# Editing an antibody against an inorganic diphosphatase

The target is an inorganic diphosphatase from Eubacteriales, an enzyme that hydrolyzes pyrophosphate.

Target sequence: MSNERVIDACRLYCEENNLLHEYSVFLEQEEALQTGKQYLGKVINVTVDRPLGSHHPKHSDIVYPVNYGYCDEVFAADGEPQDVYILGIYEPISVFKGRVIAVIRRFDDVENKWVVCPDEYIFTKEEIAEATEFQERYFKTEILMQGDF

The binder is an antibody Fv, numbered sequentially along each chain.

Starting design: VH: EVQLQESGPSLVKPSQTLSLTCSVTGDSVTIGSWSWIRKFPGNKLEYMGYITYFGSTYYHPSLKSRISITRDTSKNQYYLQLNSVTTEDTATYYCASNPVGVWGAGTTVTVSS VL: DIVLTQSPATLSVTPGDSVSLSCRASQSVGSYLHWYQQKSHESPRLLIKYASELLSGIPSRFSGSGSGTDFTLSINSVETEDFGMYFCQQTETSSFTFGGGTKLEIK

Here is the predicted structure of the unmutated complex.
């Protein structure tokens, strides 16, 4: 059986079982992951809308331990700007230009999160996990860095 | 602008605990990650471990049973404690900020009877 | 532990020569391989992070390449200020390791 026939059978199965939305979400997640892979090692501009020390708008007991924002140049799977954690800046800021060092893949969400840092910093997966755990603890995640592709 | 300075004994006897201090100026020791690295005779470097911004510690597996890295915000210092030293722990010890480019000048420690 | 093997141990050259320094890892480290320079009586200085990313202020005659297990630091037209020790470091695992170093010396 050819790979094309297997793919067609999977698509037909999804249609017959009302799973086309789930299939569409899967394809969007894979596309977003490939976009993140393209940006690893690249410098991007980030607008900070959740500065270090600010409170989460819906969960006031959550304080951002890092600067968090978005990149207008890239859109996530849901059509919104790509969300970005900023590591290595230990004061609140409003804008940042930094290098993408990781993609945080969420298996139970349509969005991935990116991580940037200043040129002079090196971060490990363990450090990234620790810095982002305040928000990522609620998801099933995988941290992907340039060497993971 | 960040400066690091190691201090401590230059001579320690076998089986004793080596204790070193890194004094930090130009930044707070509670911000960023802070490391200890050593250079053996013969120019071999060993990354001993670090303490993160959040206070977690990560140690080289060969040292994990006898190393401790801690910090003191009131003095803006962080510390290395290495228990049960042997002559094989003779080295130049460096403190360093989060892994990029800013190292102390180093302090040479000899372990000898 | 991930072992990093640097070769050659010593490289004797004349200023103006172009050179390549090798770092080979015992298992894949992806691109999590960094290069340091250490001159006599100085602390190490980071030159290149993530295999190929040159830090600000480092001369463009330095470059890095490789991924996985085989990495190269290249110096195009060595200058007298470049002599010293060069170390590679991996950060793929939390038990960071350094290579044994390459001494770049004047012929």

The target site includes acidic helical residues E126, E127 and E130, strand residue R99, and loops carrying P65, Y90, D119 to T124 and M145 to D148. All structures and binding effects here are inferred by computation, not observed.

## Heavy-chain I31→N / light-chain Y50→I

Problem: Heavy-chain I31 in CDR-H1 rests against target Y90, and light-chain Y50 in CDR-L2 against target I122. What does I31→N / Y50→I do?

Solution: The candidate ranks higher and becomes the running best. N31 still meets Y90, which gains a hydrogen bond to the heavy-chain G32 backbone, while I50 has no steady partner. Neither edit can take sole credit.

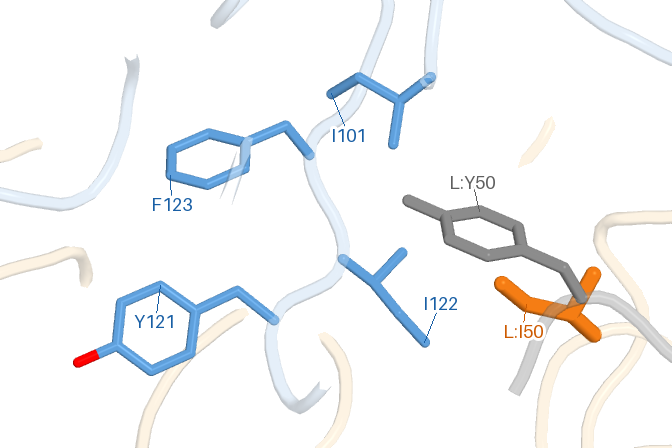
Light-chain Y50→I near target Y121, I122 and F123, with the old side chain gray, the new one orange and target residues blue. Only one of the repeated predictions is pictured each time, with dashes for its possible hydrogen bonds; the text counts only contacts that most of the models share.

## Heavy-chain N31→V

Problem: Heavy-chain N31 lies against target Y90. How does nonpolar valine compare?

Solution: It ranks lower and is dropped. V31 also touches Y90, so contacts leave the difference unexplained.

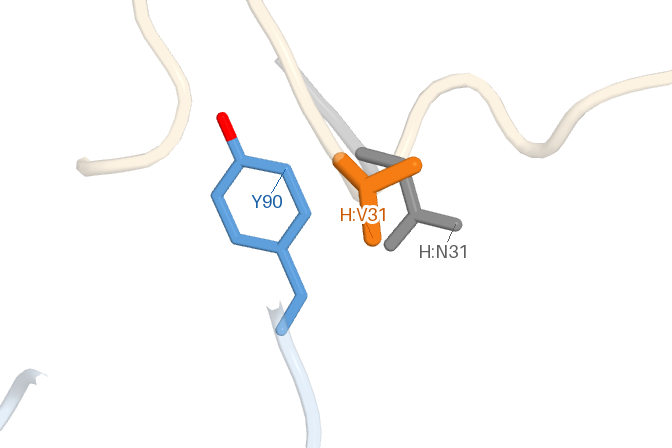
Heavy-chain N31→V beside target Y90.

## Heavy-chain Y53→L

Problem: In CDR-H2, heavy-chain Y53 also leans on target Y90. What happens with leucine?

Solution: The edit is predicted to be severely damaging and is discarded. Contact with Y90 persists; perhaps a branched, wholly nonpolar side chain suits this spot poorly.

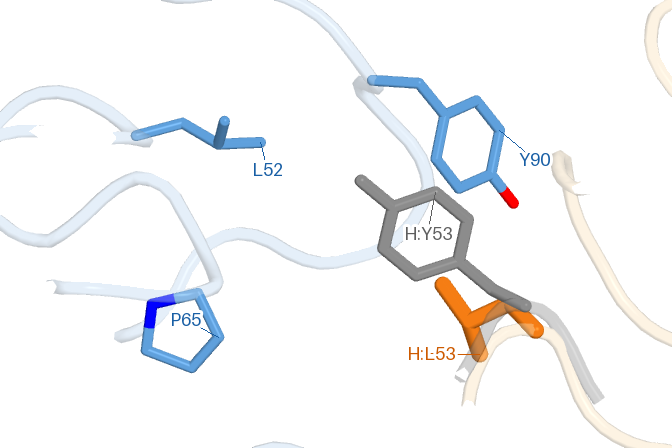
Heavy-chain Y53→L with target L52, P65 and Y90.

## Light-chain K49→E

Problem: Light-chain framework residue K49 hydrogen-bonds to the target's D119 backbone and touches I122. What follows from reversing its charge?

Solution: Predicted affinity decreases sharply, so lysine stays. The variant has no reliable modelled placement. Glutamate cannot donate lysine's hydrogen bond and may be repelled by target D119 and E120.

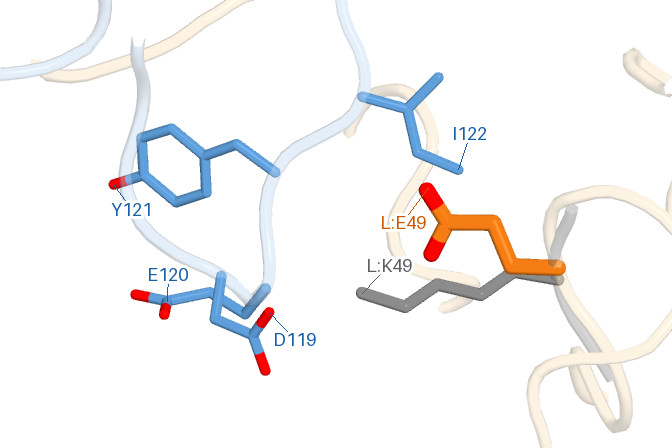
Light-chain K49→E laid onto the earlier design's pose, beside target D119 to I122.

## Heavy-chain F54→Y

Problem: Heavy-chain F54 in CDR-H2 sits against target P65, E130 and A131. What does adding a hydroxyl do?

Solution: The candidate ranks far worse and is set aside. Y54 keeps E130 and A131 but loses P65, and light-chain K49 loses target I122. The hydroxyl may displace the ring from a close-fitting site.

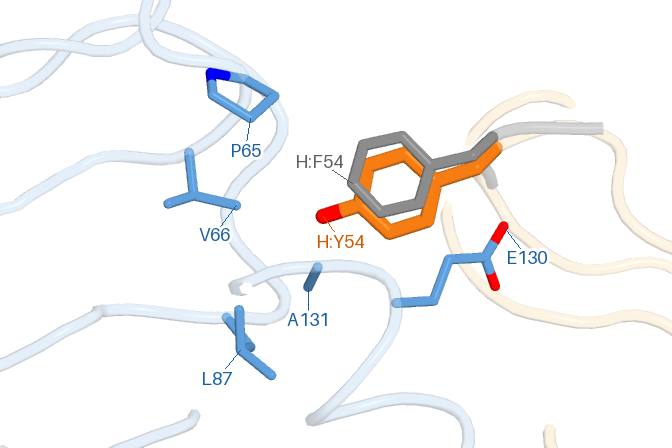
Heavy-chain F54→Y among target P65, V66, L87, E130 and A131.

## Heavy-chain P99→N

Problem: Heavy-chain P99 in CDR-H3 only grazes target T124 and E127. How does asparagine fare?

Solution: Predicted affinity increases, giving a new running best. N99 hydrogen-bonds to the target's I122 backbone through both backbone and side chain, bonds to E127 and touches F123. Heavy-chain V100 trades target I122 for Y121, and heavy-chain Y50 leaves E127. Proline lacks a backbone NH, so replacing it plausibly enables the backbone pairing.

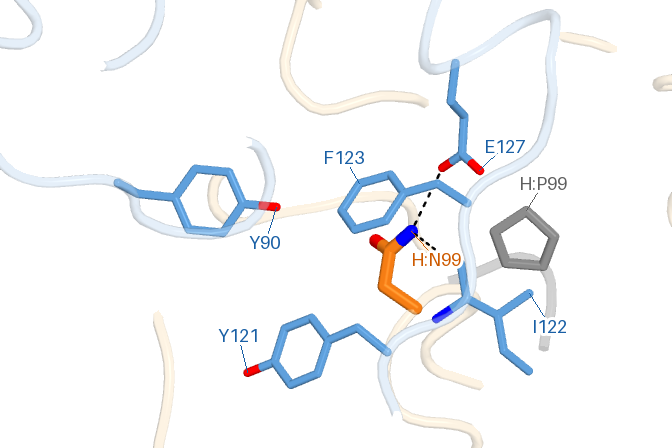
Heavy-chain P99→N, with the old binder laid onto the new pose, near target I122, F123 and E127.

## Heavy-chain N31→V / F54→M

Problem: Heavy-chain N31 touches target Y90, while F54 covers target P65, E130 and A131. What do valine and methionine do together?

Solution: The pair ranks much lower and is not kept. No dependable pose emerges. Valine already ranked lower alone, so methionine's share is uncertain.

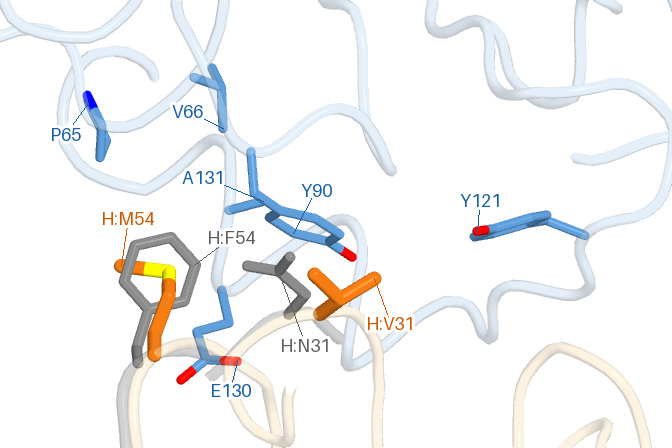
Heavy-chain N31→V / F54→M near target P65, Y90, E130 and A131.

## Light-chain Y32→Q

Problem: Light-chain Y32 in CDR-L1 contacts target M145. What changes with glutamine?

Solution: This edit is predicted to be advantageous and joins the running best. Q32 retains M145 and hydrogen-bonds to the target's Q146 backbone. Light-chain S31 and I50 now reach Q146 too, S31 pairing backbone to backbone. The slimmer side chain probably lets the loops approach.

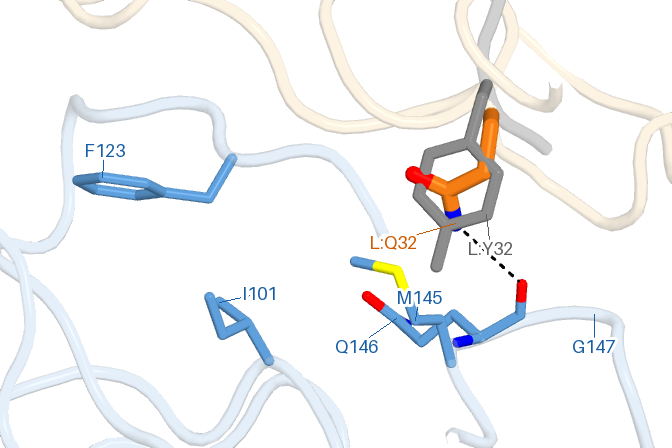
Light-chain Y32→Q near target M145, Q146 and G147.

## Light-chain S31→A

Problem: Light-chain S31 touches target Q146 and pairs with its backbone. What if alanine removes the hydroxyl?

Solution: The edit is predicted to be tolerated, ranking about level, and serine stays. A31 keeps both interactions, suggesting that the backbone does the work.

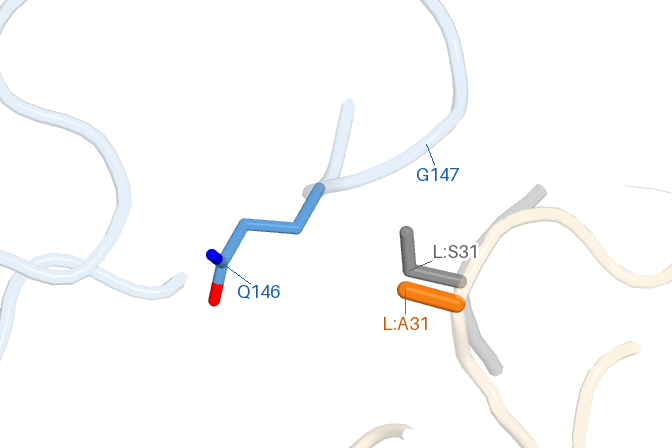
Light-chain S31→A beside target Q146 and G147.

## Heavy-chain N99→H / light-chain I50→Y

Problem: Heavy-chain N99 bonds to target I122 and E127 and touches Y121 and F123; light-chain I50 touches target Q146. How does N99→H / I50→Y compare?

Solution: Predicted affinity decreases, and both edits are dropped. H99 gains a hydrogen bond to target Y90 but loses the side-chain bond to I122. Y50 exchanges Q146 for target R99, I122, M145 and a bond to the F123 backbone. Either larger ring might strain the fit despite these added contacts.

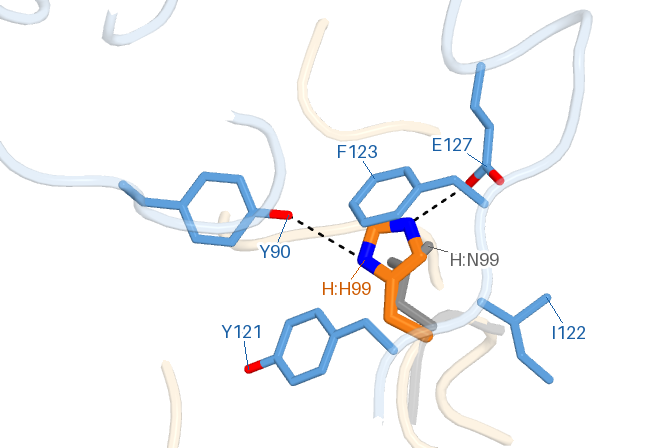
Heavy-chain N99→H near target Y90, I122 and E127.

## Heavy-chain Y53→T / N99→A

Problem: Heavy-chain Y53 meets target Y90, and N99 bonds to target I122 and E127. What if both shrink, to threonine and alanine?

Solution: The ranking hardly moves, and the running best stands. T53 only brushes Y90. A99 loses the side-chain bonds and target F123 but keeps Y121 and the I122 backbone pairing. That pairing may be what matters, though the edits could offset each other.

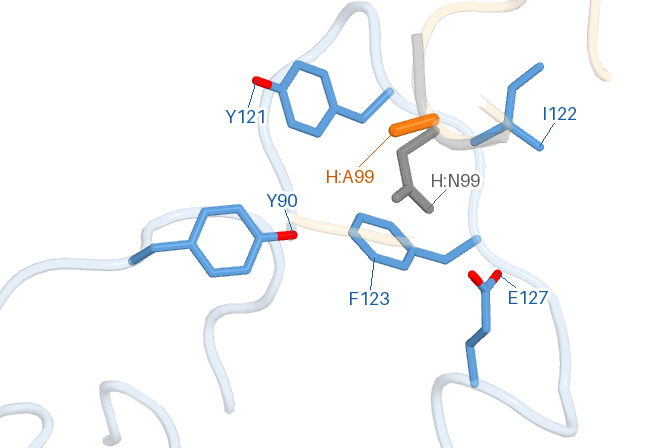
Heavy-chain N99→A near target Y121, I122, F123 and E127.

## Light-chain T91→V / S94→T

Problem: In CDR-L3, light-chain T91 skims target T124, while S94 touches target E126 and bonds to it through its own backbone. What do valine and threonine do?

Solution: Predicted affinity is essentially unchanged, so neither is adopted. V91 settles against T124, and T94 touches E126 without the bond. Light-chain K49 gains a bond to the target's E120 backbone, while heavy-chain N99 loses Y121. Gains and losses may cancel.

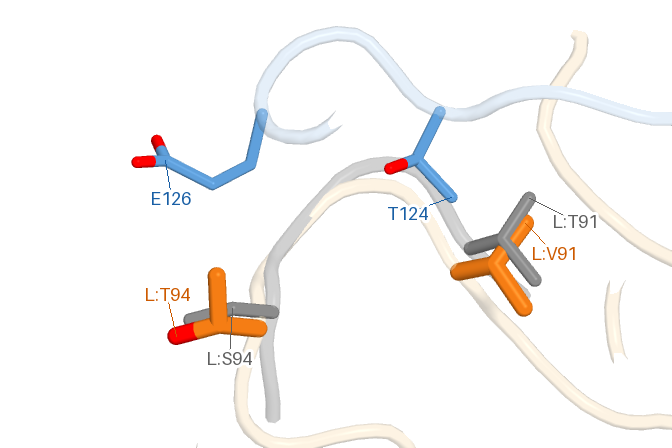
Light-chain T91→V / S94→T beside target T124 and E126.

## Heavy-chain F54→W

Problem: Heavy-chain F54 spans target P65, E130 and A131. How does tryptophan's larger ring fare?

Solution: It ranks worse, leaving phenylalanine in place. W54 touches the same residues, so contacts give no explanation; its bulk may fit less comfortably.

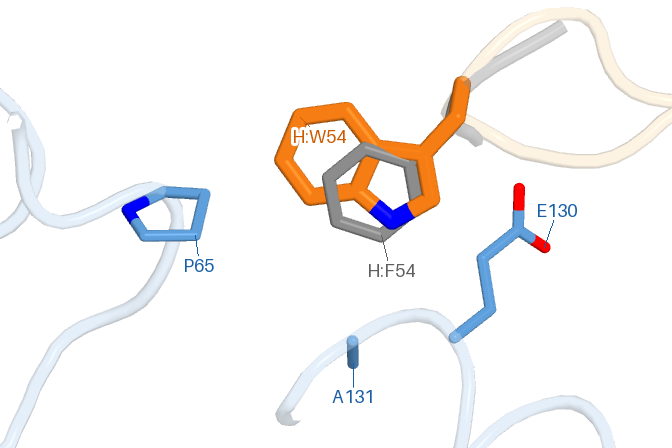
Heavy-chain F54→W with target P65, E130 and A131.

## Heavy-chain F54→V / light-chain S94→N

Problem: Heavy-chain F54 covers target P65, E130 and A131, and light-chain S94 bonds to target E126. What does F54→V / S94→N do?

Solution: The combination is predicted to be damaging and is dropped. V54 reaches only E130, N94 touches E126 without bonding, and heavy-chain N99 loses target Y121. Valine may be too short, but its effect is not isolated.

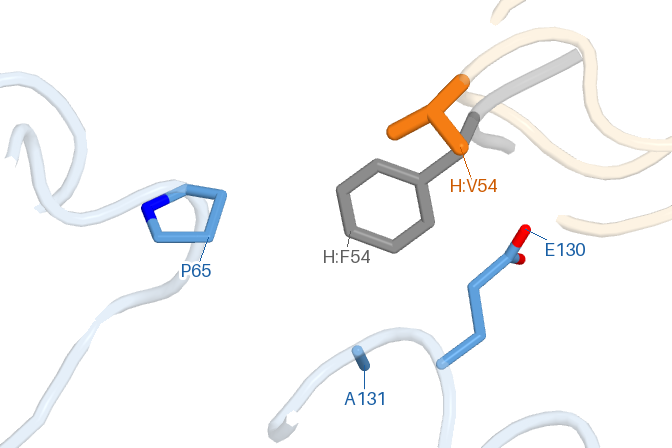
Heavy-chain F54→V near target P65, E130 and A131.

## Heavy-chain T52→S / Y53→Q

Problem: Heavy-chain T52 touches and hydrogen-bonds to target E130, while Y53 lies against target Y90. How do serine and glutamine compare?

Solution: The candidate ranks better and becomes the running best. S52 keeps the hydrogen bond without the packing, and Q53 still meets Y90. Given leucine and threonine earlier, position 53 may prefer a polar group to a ring as such, though serine could account for the gain.

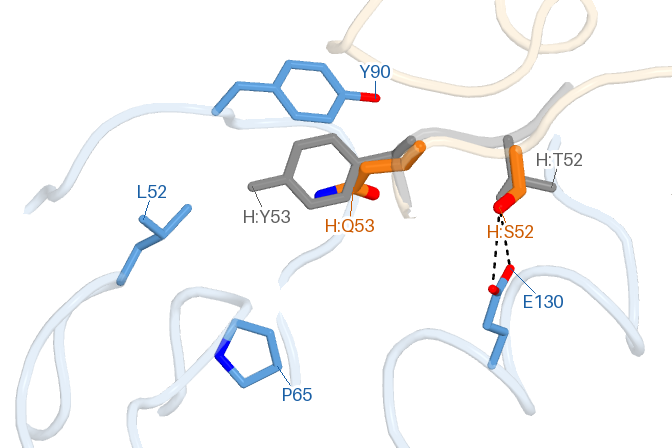
Heavy-chain T52→S / Y53→Q near target P65, Y90 and E130.

## The resulting design

The overall best carries heavy-chain I31→N / T52→S / Y53→Q / P99→N and light-chain Y32→Q / Y50→I. It ranks far higher than the start, with a confidently predicted interface.

Final design: VH: EVQLQESGPSLVKPSQTLSLTCSVTGDSVTNGSWSWIRKFPGNKLEYMGYISQFGSTYYHPSLKSRISITRDTSKNQYYLQLNSVTTEDTATYYCASNNVGVWGAGTTVTVSS VL: DIVLTQSPATLSVTPGDSVSLSCRASQSVGSQLHWYQQKSHESPRLLIKIASELLSGIPSRFSGSGSGTDFTLSINSVETEDFGMYFCQQTETSSFTFGGGTKLEIK

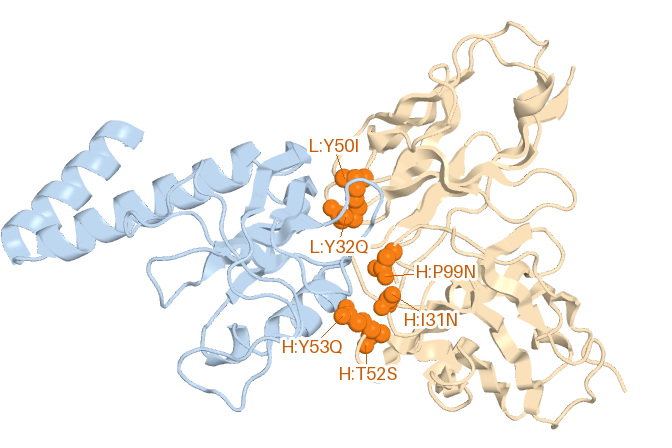
The final complex, with the target pale blue, the binder pale orange and side chains differing from the start as orange spheres.

## What this target wants

The predictions favor bonds to the target's loop backbones: heavy-chain position 99, freed of proline, pairs with I122; light-chain S31 and Q32 engage Q146; and light-chain K49 reaches D119. Alanine appears tolerated at light-chain 31.

On the target's acidic helix, the modelled interface uses small hydroxyl donors, heavy-chain S33 for E127 and S52 and S56 for E130. Phenylalanine at heavy-chain 54, against target P65 and A131, outranks every replacement tried, alone or paired. Light-chain E53 and E92 form salt bridges with target R99 and K125, though neither was varied.

Around target Y90, the predictions lean toward polar side chains at heavy-chain 31 and 53. They disfavor valine at the former, leucine at the latter and, strongly, glutamate at light-chain 49.